# Reading a nanobody interface with a YceI-like protein

The starting design is a nanobody modelled against the strands and C-terminal tail of a lipid/polyisoprenoid-binding YceI-like domain-containing protein from Bacteroidota. Its CDR2 and CDR3 loops make most of the contacts, and CDR1 adds a salt bridge.

Target sequence: MKKLTLLLIISLTFFQYGNAQRYLTKNGQISFFSDGPLEKIEAQNNQVNSVLDVKSGDFVYKVLMKSFLFEKALMQEHFNENYVESDQFPNATFVGKITNPEAIDFTKPGTYDAIVEGKLTIHGVTKPVKEQGTFQVSTEAIVGKSVFKIKLADYHISIPGAVTGKIAEEIEIRVDVRLDPLKF

Starting nanobody: QVQLQESGGGLVQAGGSLRLSCTTSGFTSDDAVDSWFRQAPGEEREFVGAILNIISVTDYADSVEGRFTISRDNAKNTFYLQMNSLKTEDTAVYYCARVEDIFLQDFGLGVPDVWGQGTQVTVSS

Computed backbone of the complex, before any changes:
Amino acid sequence: MKKLTLLLIISLTFFQYGNAQRYLTKNGQISFFSDGPLEKIEAQNNQVNSVLDVKSGDFVYKVLMKSFLFEKALMQEHFNENYVESDQFPNATFVGKITNPEAIDFTKPGTYDAIVEGKLTIHGVTKPVKEQGTFQVSTEAIVGKSVFKIKLADYHISIPGAVTGKIAEEIEIRVDVRLDPLKF
Amino acid sequence: QVQLQESGGGLVQAGGSLRLSCTTSGFTSDDAVDSWFRQAPGEEREFVGAILNIISVTDYADSVEGRFTISRDNAKNTFYLQMNSLKTEDTAVYYCARVEDIFLQDFGLGVPDVWGQGTQVTVSS
Repeated sequence: MKKLTLLLIISLTFFQYGNAQRYLTKNGQISFFSDGPLEKIEAQNNQVNSVLDVKSGDFVYKVLMKSFLFEKALMQEHFNENYVESDQFPNATFVGKITNPEAIDFTKPGTYDAIVEGKLTIHGVTKPVKEQGTFQVSTEAIVGKSVFKIKLADYHISIPGAVTGKIAEEIEIRVDVRLDPLKF
Repeated sequence: QVQLQESGGGLVQAGGSLRLSCTTSGFTSDDAVDSWFRQAPGEEREFVGAILNIISVTDYADSVEGRFTISRDNAKNTFYLQMNSLKTEDTAVYYCARVEDIFLQDFGLGVPDVWGQGTQVTVSS
């Protein structure tokens, strides 16, 4: 009888370490980097909103453009006012889906290669995107990482340095997002 | 100023179905969470289910999983609770509720910012 009671307690405790279906963050990290021949640009955003549904593989990133921090305040002003026009287009968004779900077991800790497809909207321009990344699964969280490139021209972004060759025309985007369980 | 109003409650036989509606008085943000709660006499209010608008996914309490379905109609500013295979223990006052922005909450789904007035559902044996 005492052994059976212990087994029941262990069983209930194991179910309490359960598998959340949805994961969320309000503090995701996205940075971008331009390594042009004459000038380098880097910005960091630590307030990225994201939700992942591990059952469907659906996810979204919502990025407030004014939350990008630049080392130089004037560059940050030009980014928001002239380049991405943050007052008119306050958010960048990615609405996407994991397309290799058979390769990822969100119930087992480990690092998994991921292929994601979806729509990326920047500066009011929406483009289809297929990219690769990883999910680091733990018992407490999921960490999503990706590095990919976009072309400024594809999103109708014109920067004087890019036109004159001082700044690269492609921008490297780095995603590093820790998602925590969302319980109802 | 957002207001929520439930409708569709009533008396139904066990094993039957009923659909509740919650009409909102304003624009629904993608960041909002719309949810249903219920309260039986002498009991605490309990979570029934929610829809996370940002990715259009639903979640349900274990007691109703597989029997209840949440959906929405953005054109009518309305979301629904379809209740099937009703049991006498489903008898309660049902409330719709909204968290206006999931990303502004400190914990989980947070505390609803606004509640409806409730609609009675009575399941008879």

Residues are numbered sequentially along each chain, not by an antibody scheme. All structures and outcomes here are computed predictions, not experimental findings. Each trial makes substitutions in the best design so far, called the template, and is compared with it.

## CDR2 and CDR3 across the strands

Binder I55 rests on the target's V51, F59 and V60. Would you expect I55V to destabilise the complex? Yes, the complex is likely destabilised. No reliable pose emerges, but valine is one carbon shorter and probably fills this hydrophobic patch less well.

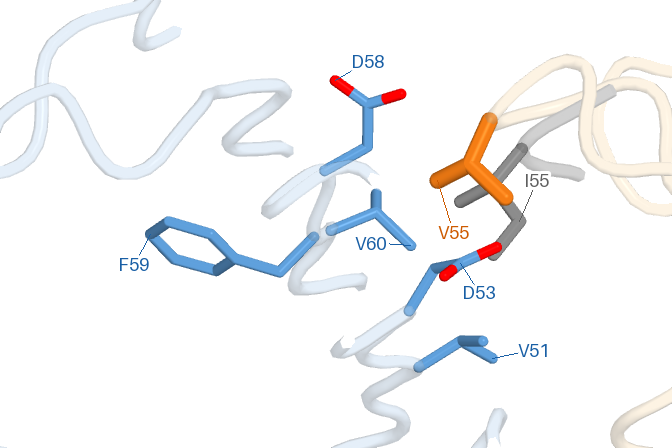
I55V near target V51, F59 and V60, with the old side chain gray, the new one orange and target residues blue. Only one of the repeated predictions is pictured each time, with dashes for its possible hydrogen bonds; some don't hold up in repeat predictions, and the text doesn't count them.

Binder D59 forms a salt bridge with target R22 and touches F184, while binder I102 meets target L24. Would changing both alongside I55, as I55V/D59F/I102E, make binding worse or better? Far worse, by prediction. The pose is uncertain. Losing an ion pair and putting a charge beside leucine may add to the cost of I55V.

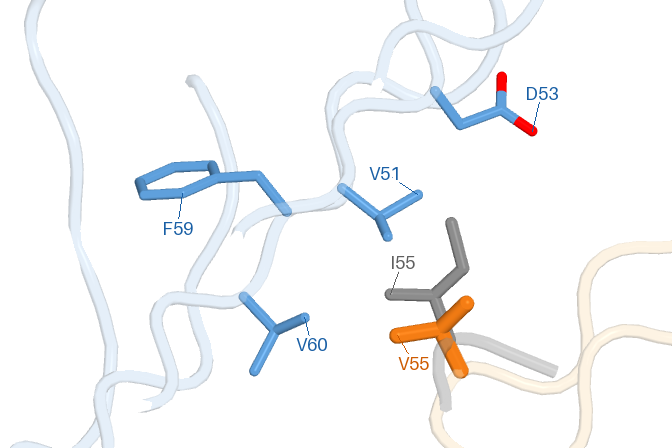
I55V near target V51, F59 and V60, with the variant laid onto the template's pose.

Binder D106 only grazes target K26. Can you tell whether D106K compromises binding? Yes, predicted binding is severely compromised. There is no dependable structure to inspect, but repulsion between the two lysines is a plausible cause.

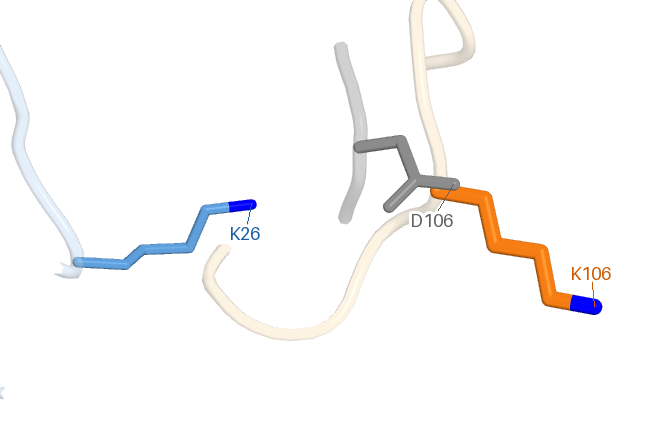
D106K beside target K26, superimposed on the template's pose.

Binder V57 lies against target R22 and D53. What's the likely effect of V57E? Likely a loss in binding. The variant cannot be placed with confidence, though glutamate would presumably bring its negative charge close to that of D53.

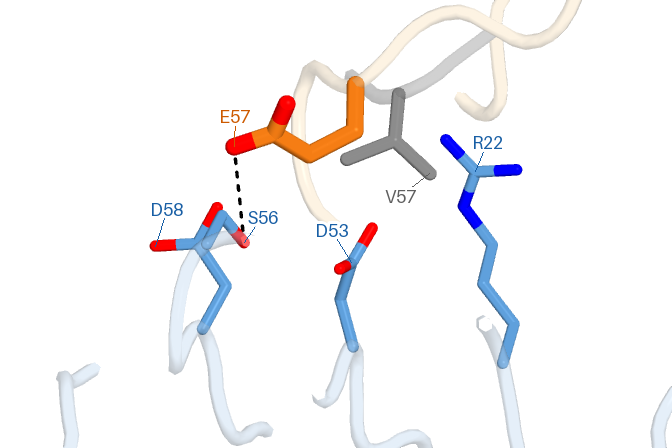
V57E with target R22, D53, S56 and D58.

Binder F103 covers target L24, K26, N49 and V51, binder D106 skims K26, and binder L109 leans on target L182 and F184. Is F103W/D106T/L109S deleterious to binding? No, it is predicted to be about neutral. Tryptophan keeps the old ring's partners, adding target S50 and a backbone hydrogen bond to K26. Threonine stays marginal, and serine only brushes the tail. Gains and losses may cancel, and the template stays unchanged.

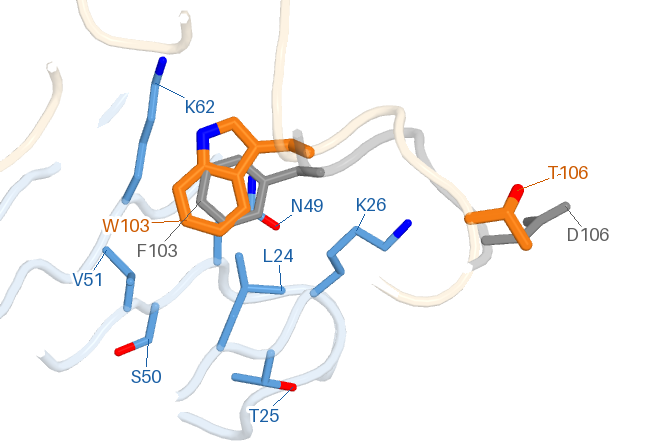
F103W and D106T near target L24, K26, N49, S50 and V51.

Binder I102 touches target L24, and binder L109 meets the tail at L182 and F184. Would you expect I102F/L109Q to destabilise the complex? No, stability likely stays about the same. The new phenylalanine reaches target V51 and CDR2 gains contacts, while glutamine finds no lasting partner and binder F103 leaves target L24 and K26. This looks like an even trade, and it is not carried forward.

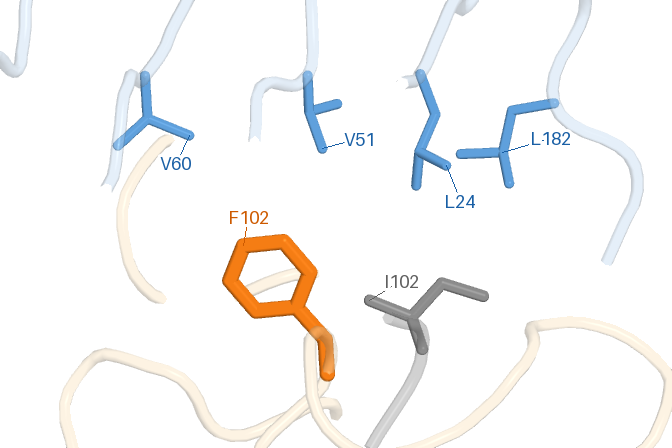
I102F with target L24, V51, V60 and L182.

## Around target R22 and the neighbouring strands

Binder V57 and D59 both contact target R22, the first also touching D53 and the second F184. Hypothetically, would V57Y/D59V make binding worse or better? Far worse in the prediction, with no trustworthy pose. Valine cannot keep the salt bridge to R22, and tyrosine may crowd the site, but their effects cannot be separated.

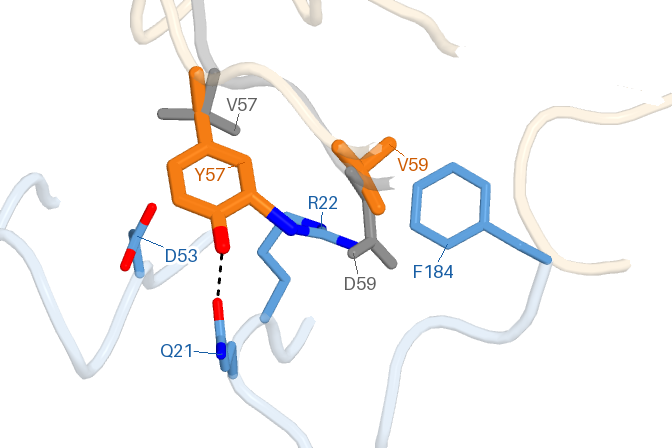
V57Y and D59V with target Q21, R22, D53 and F184.

Binder V57 presents a nonpolar side chain to target R22 and D53. Does V57S compromise binding? It doesn't; it is predicted to strengthen it. Serine hydrogen-bonds to both residues, and binder I55 gains contact with D53. A small hydroxyl probably suits this charged pair because it offers a polar partner without adding charge. V57S joins the template.

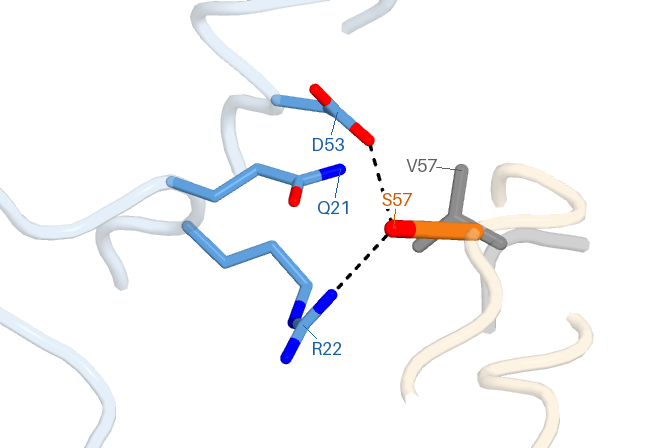
V57S beside target Q21, R22 and D53.

Binder D31 forms a salt bridge with target K62, binder L52 lightly touches target R22, V51 and L182, and binder F103 spans the strand surface from L24 to V51. What's the likely effect of D31R/L52G/F103W? Likely a large loss in binding. The pose is unresolved, but arginine may repel K62 and glycine may loosen CDR2. F103W is tolerated in an earlier combination, making it a less obvious suspect.

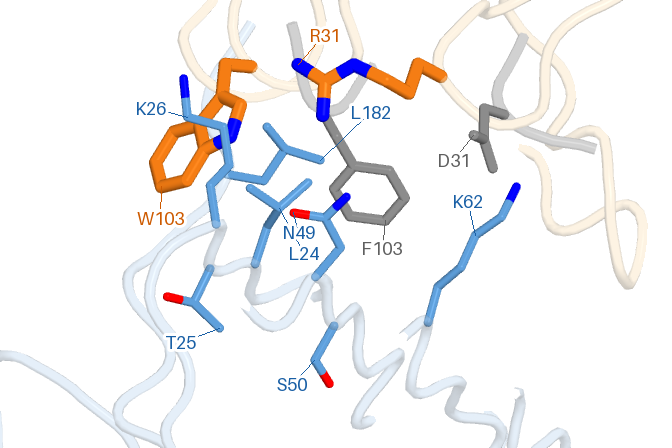
F103W and D31R near target L24, K26, N49 and K62, overlaid on the template's pose.

Binder S57 hydrogen-bonds to target R22 and D53, and binder Q105 makes a backbone hydrogen bond to target K26. Is S57E/Q105D deleterious to binding? Yes, it is predicted to be. Aspartate keeps the backbone bond, and binder D106 gains a salt bridge with K26. Glutamate, however, sits near the target's acidic D53 and D58, and binder I55 loses target D53 and F59. Repulsion probably outweighs the gains.

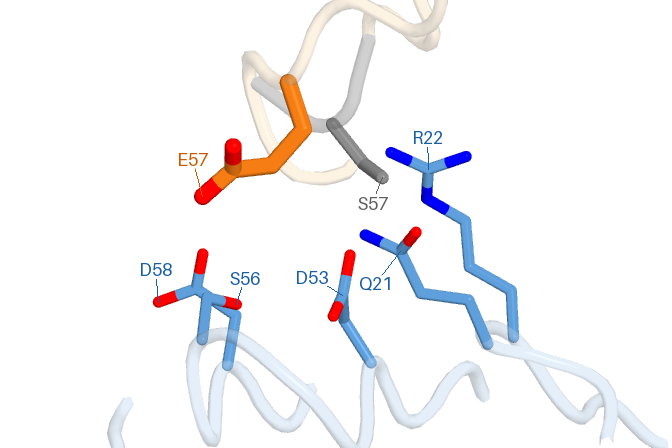
S57E with target R22, D53 and D58.

The ring of binder F103 lies on target L24, K26, N49, S50 and V51. Would you expect F103L to destabilise the complex? Yes, it likely does. Leucine keeps only N49 and V51 while picking up target K62. The nanobody shifts, and its I102 comes off target L24. Hydrophobicity alone seems insufficient where a broad ring can bridge the strands.

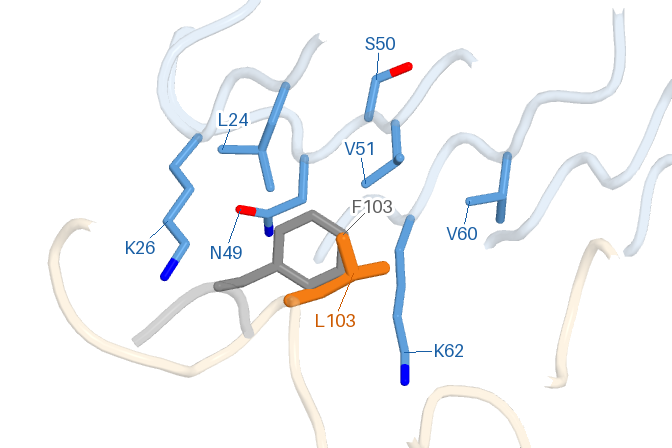
F103L with target L24, K26, N49, V51 and K62.

## The target's tail and the adjoining strand face

Binder A32, E100 and G110 have no persistent contact with the target. Hypothetically, would A32T/E100Q/G110L make binding worse or better? Better, according to the prediction. Leucine settles against target L182 and F184, and the backbones of binder L110 and G108 both hydrogen-bond to that of target K183. T32 and Q100 still lack steady partners. The grip on the tail is the likeliest explanation, although G110L is not tested alone. All three substitutions enter the template.

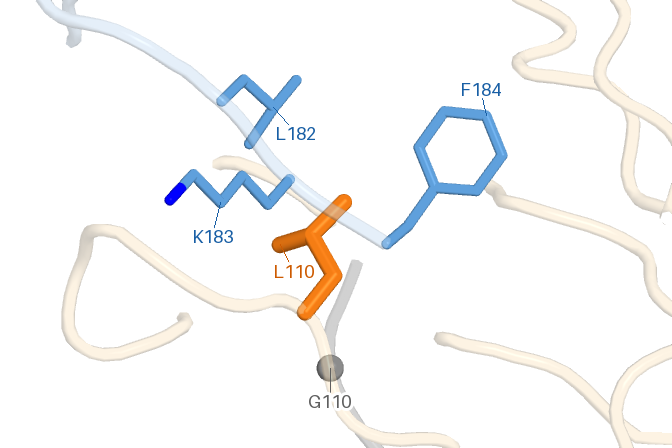
G110L beside target L182, K183 and F184.

Binder A50 touches target F184, binder I54 covers target V51 and V60, and binder G108 pairs with the backbone of target K183. Can you tell whether A50V/I54K/G108D compromises binding? Yes, modelled binding falls sharply. Valine retains F184, but lysine loses V51 and aspartate loses the backbone bond. The bond from binder T58 to target R22 also goes. A charge on the hydrophobic patch and poorer pairing with the tail may both contribute.

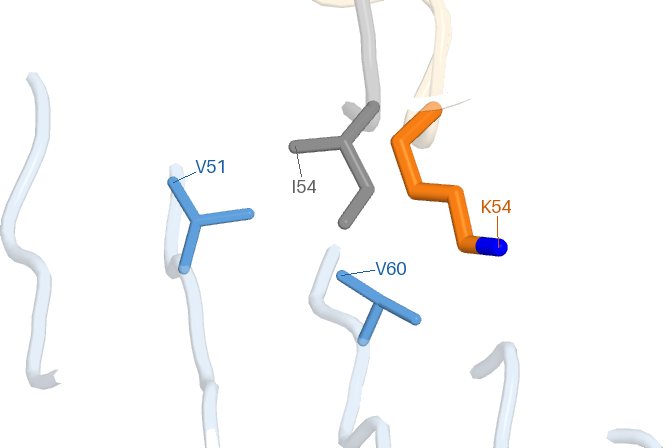
I54K with target V51 and V60.

In this template, binder S57 still hydrogen-bonds to target R22 and D53. What's the likely effect of S57E alone? Likely a loss in binding. Glutamate finds a hydrogen bond to target S56 but again lies close to D53 and D58. Every trial with glutamate here ranks lower, which supports charge repulsion as the cause.

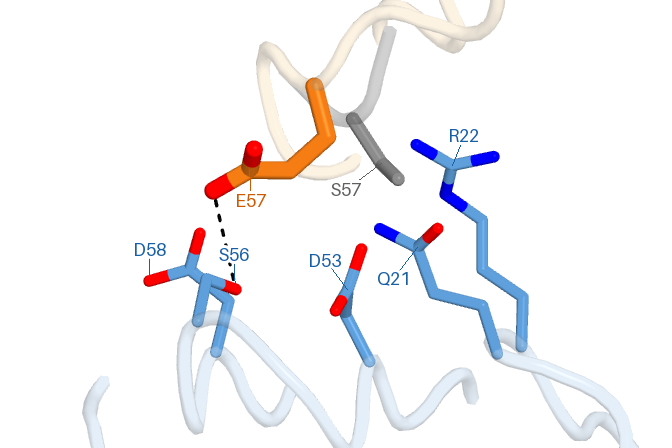
S57E among target R22, D53, S56 and D58.

Binder I54 contacts target V51 and V60, binder D59 touches target F184, and binder F103 covers target L24, K26, N49 and V51. Is I54L/D59L/F103D deleterious to binding? Yes, strongly so in the prediction, and no credible pose results. Replacing the ring with a small acid plausibly costs much of its packing, though either leucine could also do harm.

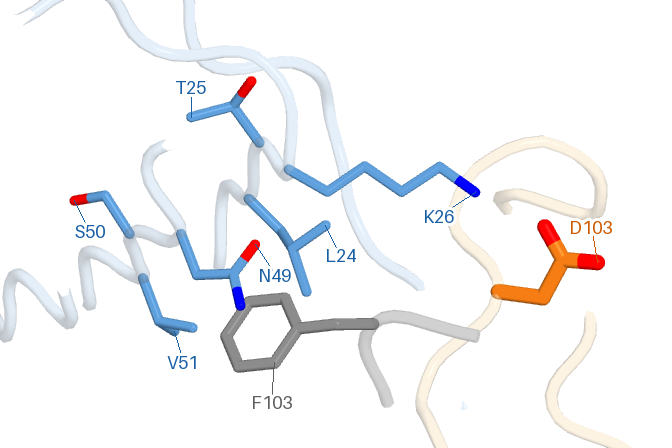
F103D near target L24, K26, N49 and V51, placed on the template's pose.

Binder S57 bonds to target R22 and D53, while binder F103 sits over target L24 and V51. Would you expect S57T/F103T to destabilise the complex? Yes, the complex is likely much less stable. With the pose uncertain, contacts cannot explain why. Threonine keeps a hydroxyl at 57 but adds a branch, and it is probably too small to replace the ring at 103.

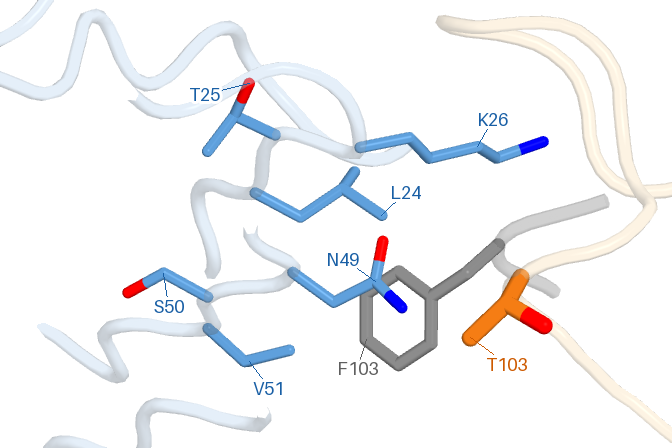
F103T with target L24, K26, N49 and V51.

Binder I55 nestles among target V51, D53, D58, F59 and V60, near the bonds from binder S57 to target R22 and D53. Would I55P/S57G make binding worse or better? Far worse, as modelled. Proline makes a backbone hydrogen bond to R22 but loses D53 and F59, and glycine hardly reaches R22. The nanobody shifts, and its T58 loses the backbone bond to R22. Both substitutions may reshape CDR2 as well as removing useful side chains.

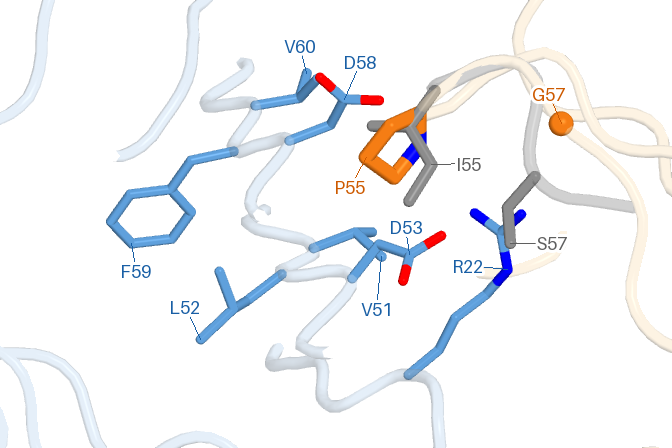
I55P and S57G with target R22, V51, D53, F59 and V60.

Binder A50 offers a methyl group to target F184, and binder G108 bonds to the backbone of target K183. Does A50F/G108H compromise binding? It doesn't; predicted binding strengthens. Phenylalanine contacts target R22 and F184, and binder S35, F37 and F47 also meet F184 as binder D59 leaves it. Histidine loses the backbone bond and only grazes target D180, P181 and K183. An aromatic pocket around F184 may explain the gain, though neither substitution is isolated. Both are kept.

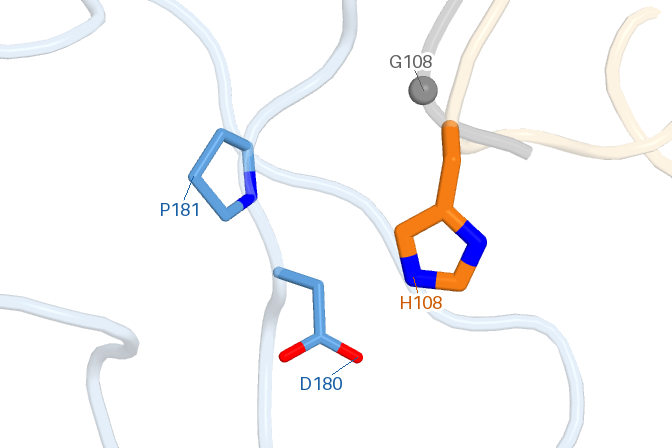
G108H near target D180 and P181.

## The whole interface

The best design carries A32T/A50F/V57S/E100Q/G108H/G110L. It ranks far above the start, and its predicted interface is confident.

Final nanobody: QVQLQESGGGLVQAGGSLRLSCTTSGFTSDDTVDSWFRQAPGEEREFVGFILNIISSTDYADSVEGRFTISRDNAKNTFYLQMNSLKTEDTAVYYCARVQDIFLQDFHLLVPDVWGQGTQVTVSS

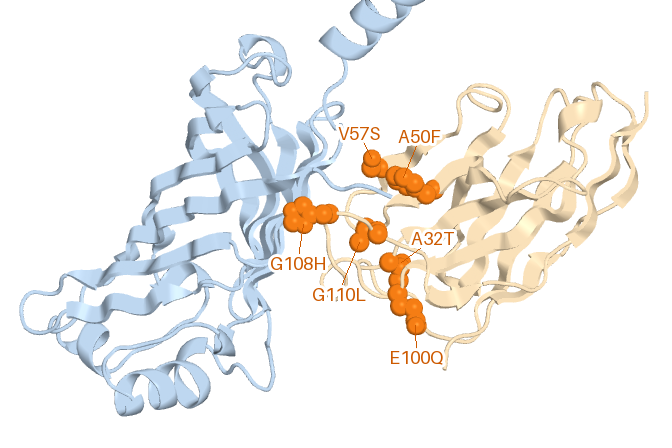
The final complex, with the target pale blue, the binder pale orange and side chains that differ from the start as orange spheres.

On the strands, the predictions favor hydrophobic side chains at binder positions 54 and 55 against target V51 and V60, with isoleucine preferred to valine at 55. They also favor a broad aromatic ring at binder 103, and serine at binder 57 to bridge target R22 and D53. The best design keeps its acidic D31 and D59 opposite target K62 and R22, although neither is varied alone.

At the tail, the favored combinations put leucine at binder 110 and phenylalanine at binder 50, surrounding target F184 and pairing with the backbone of K183. The predictions argue against glutamate at binder 57, lysine at 106 and smaller, nonaromatic residues at 103. Less directly, combined substitutions warn against positive charge at binder 31 or 54, and against putting proline or glycine at the contact positions of CDR2.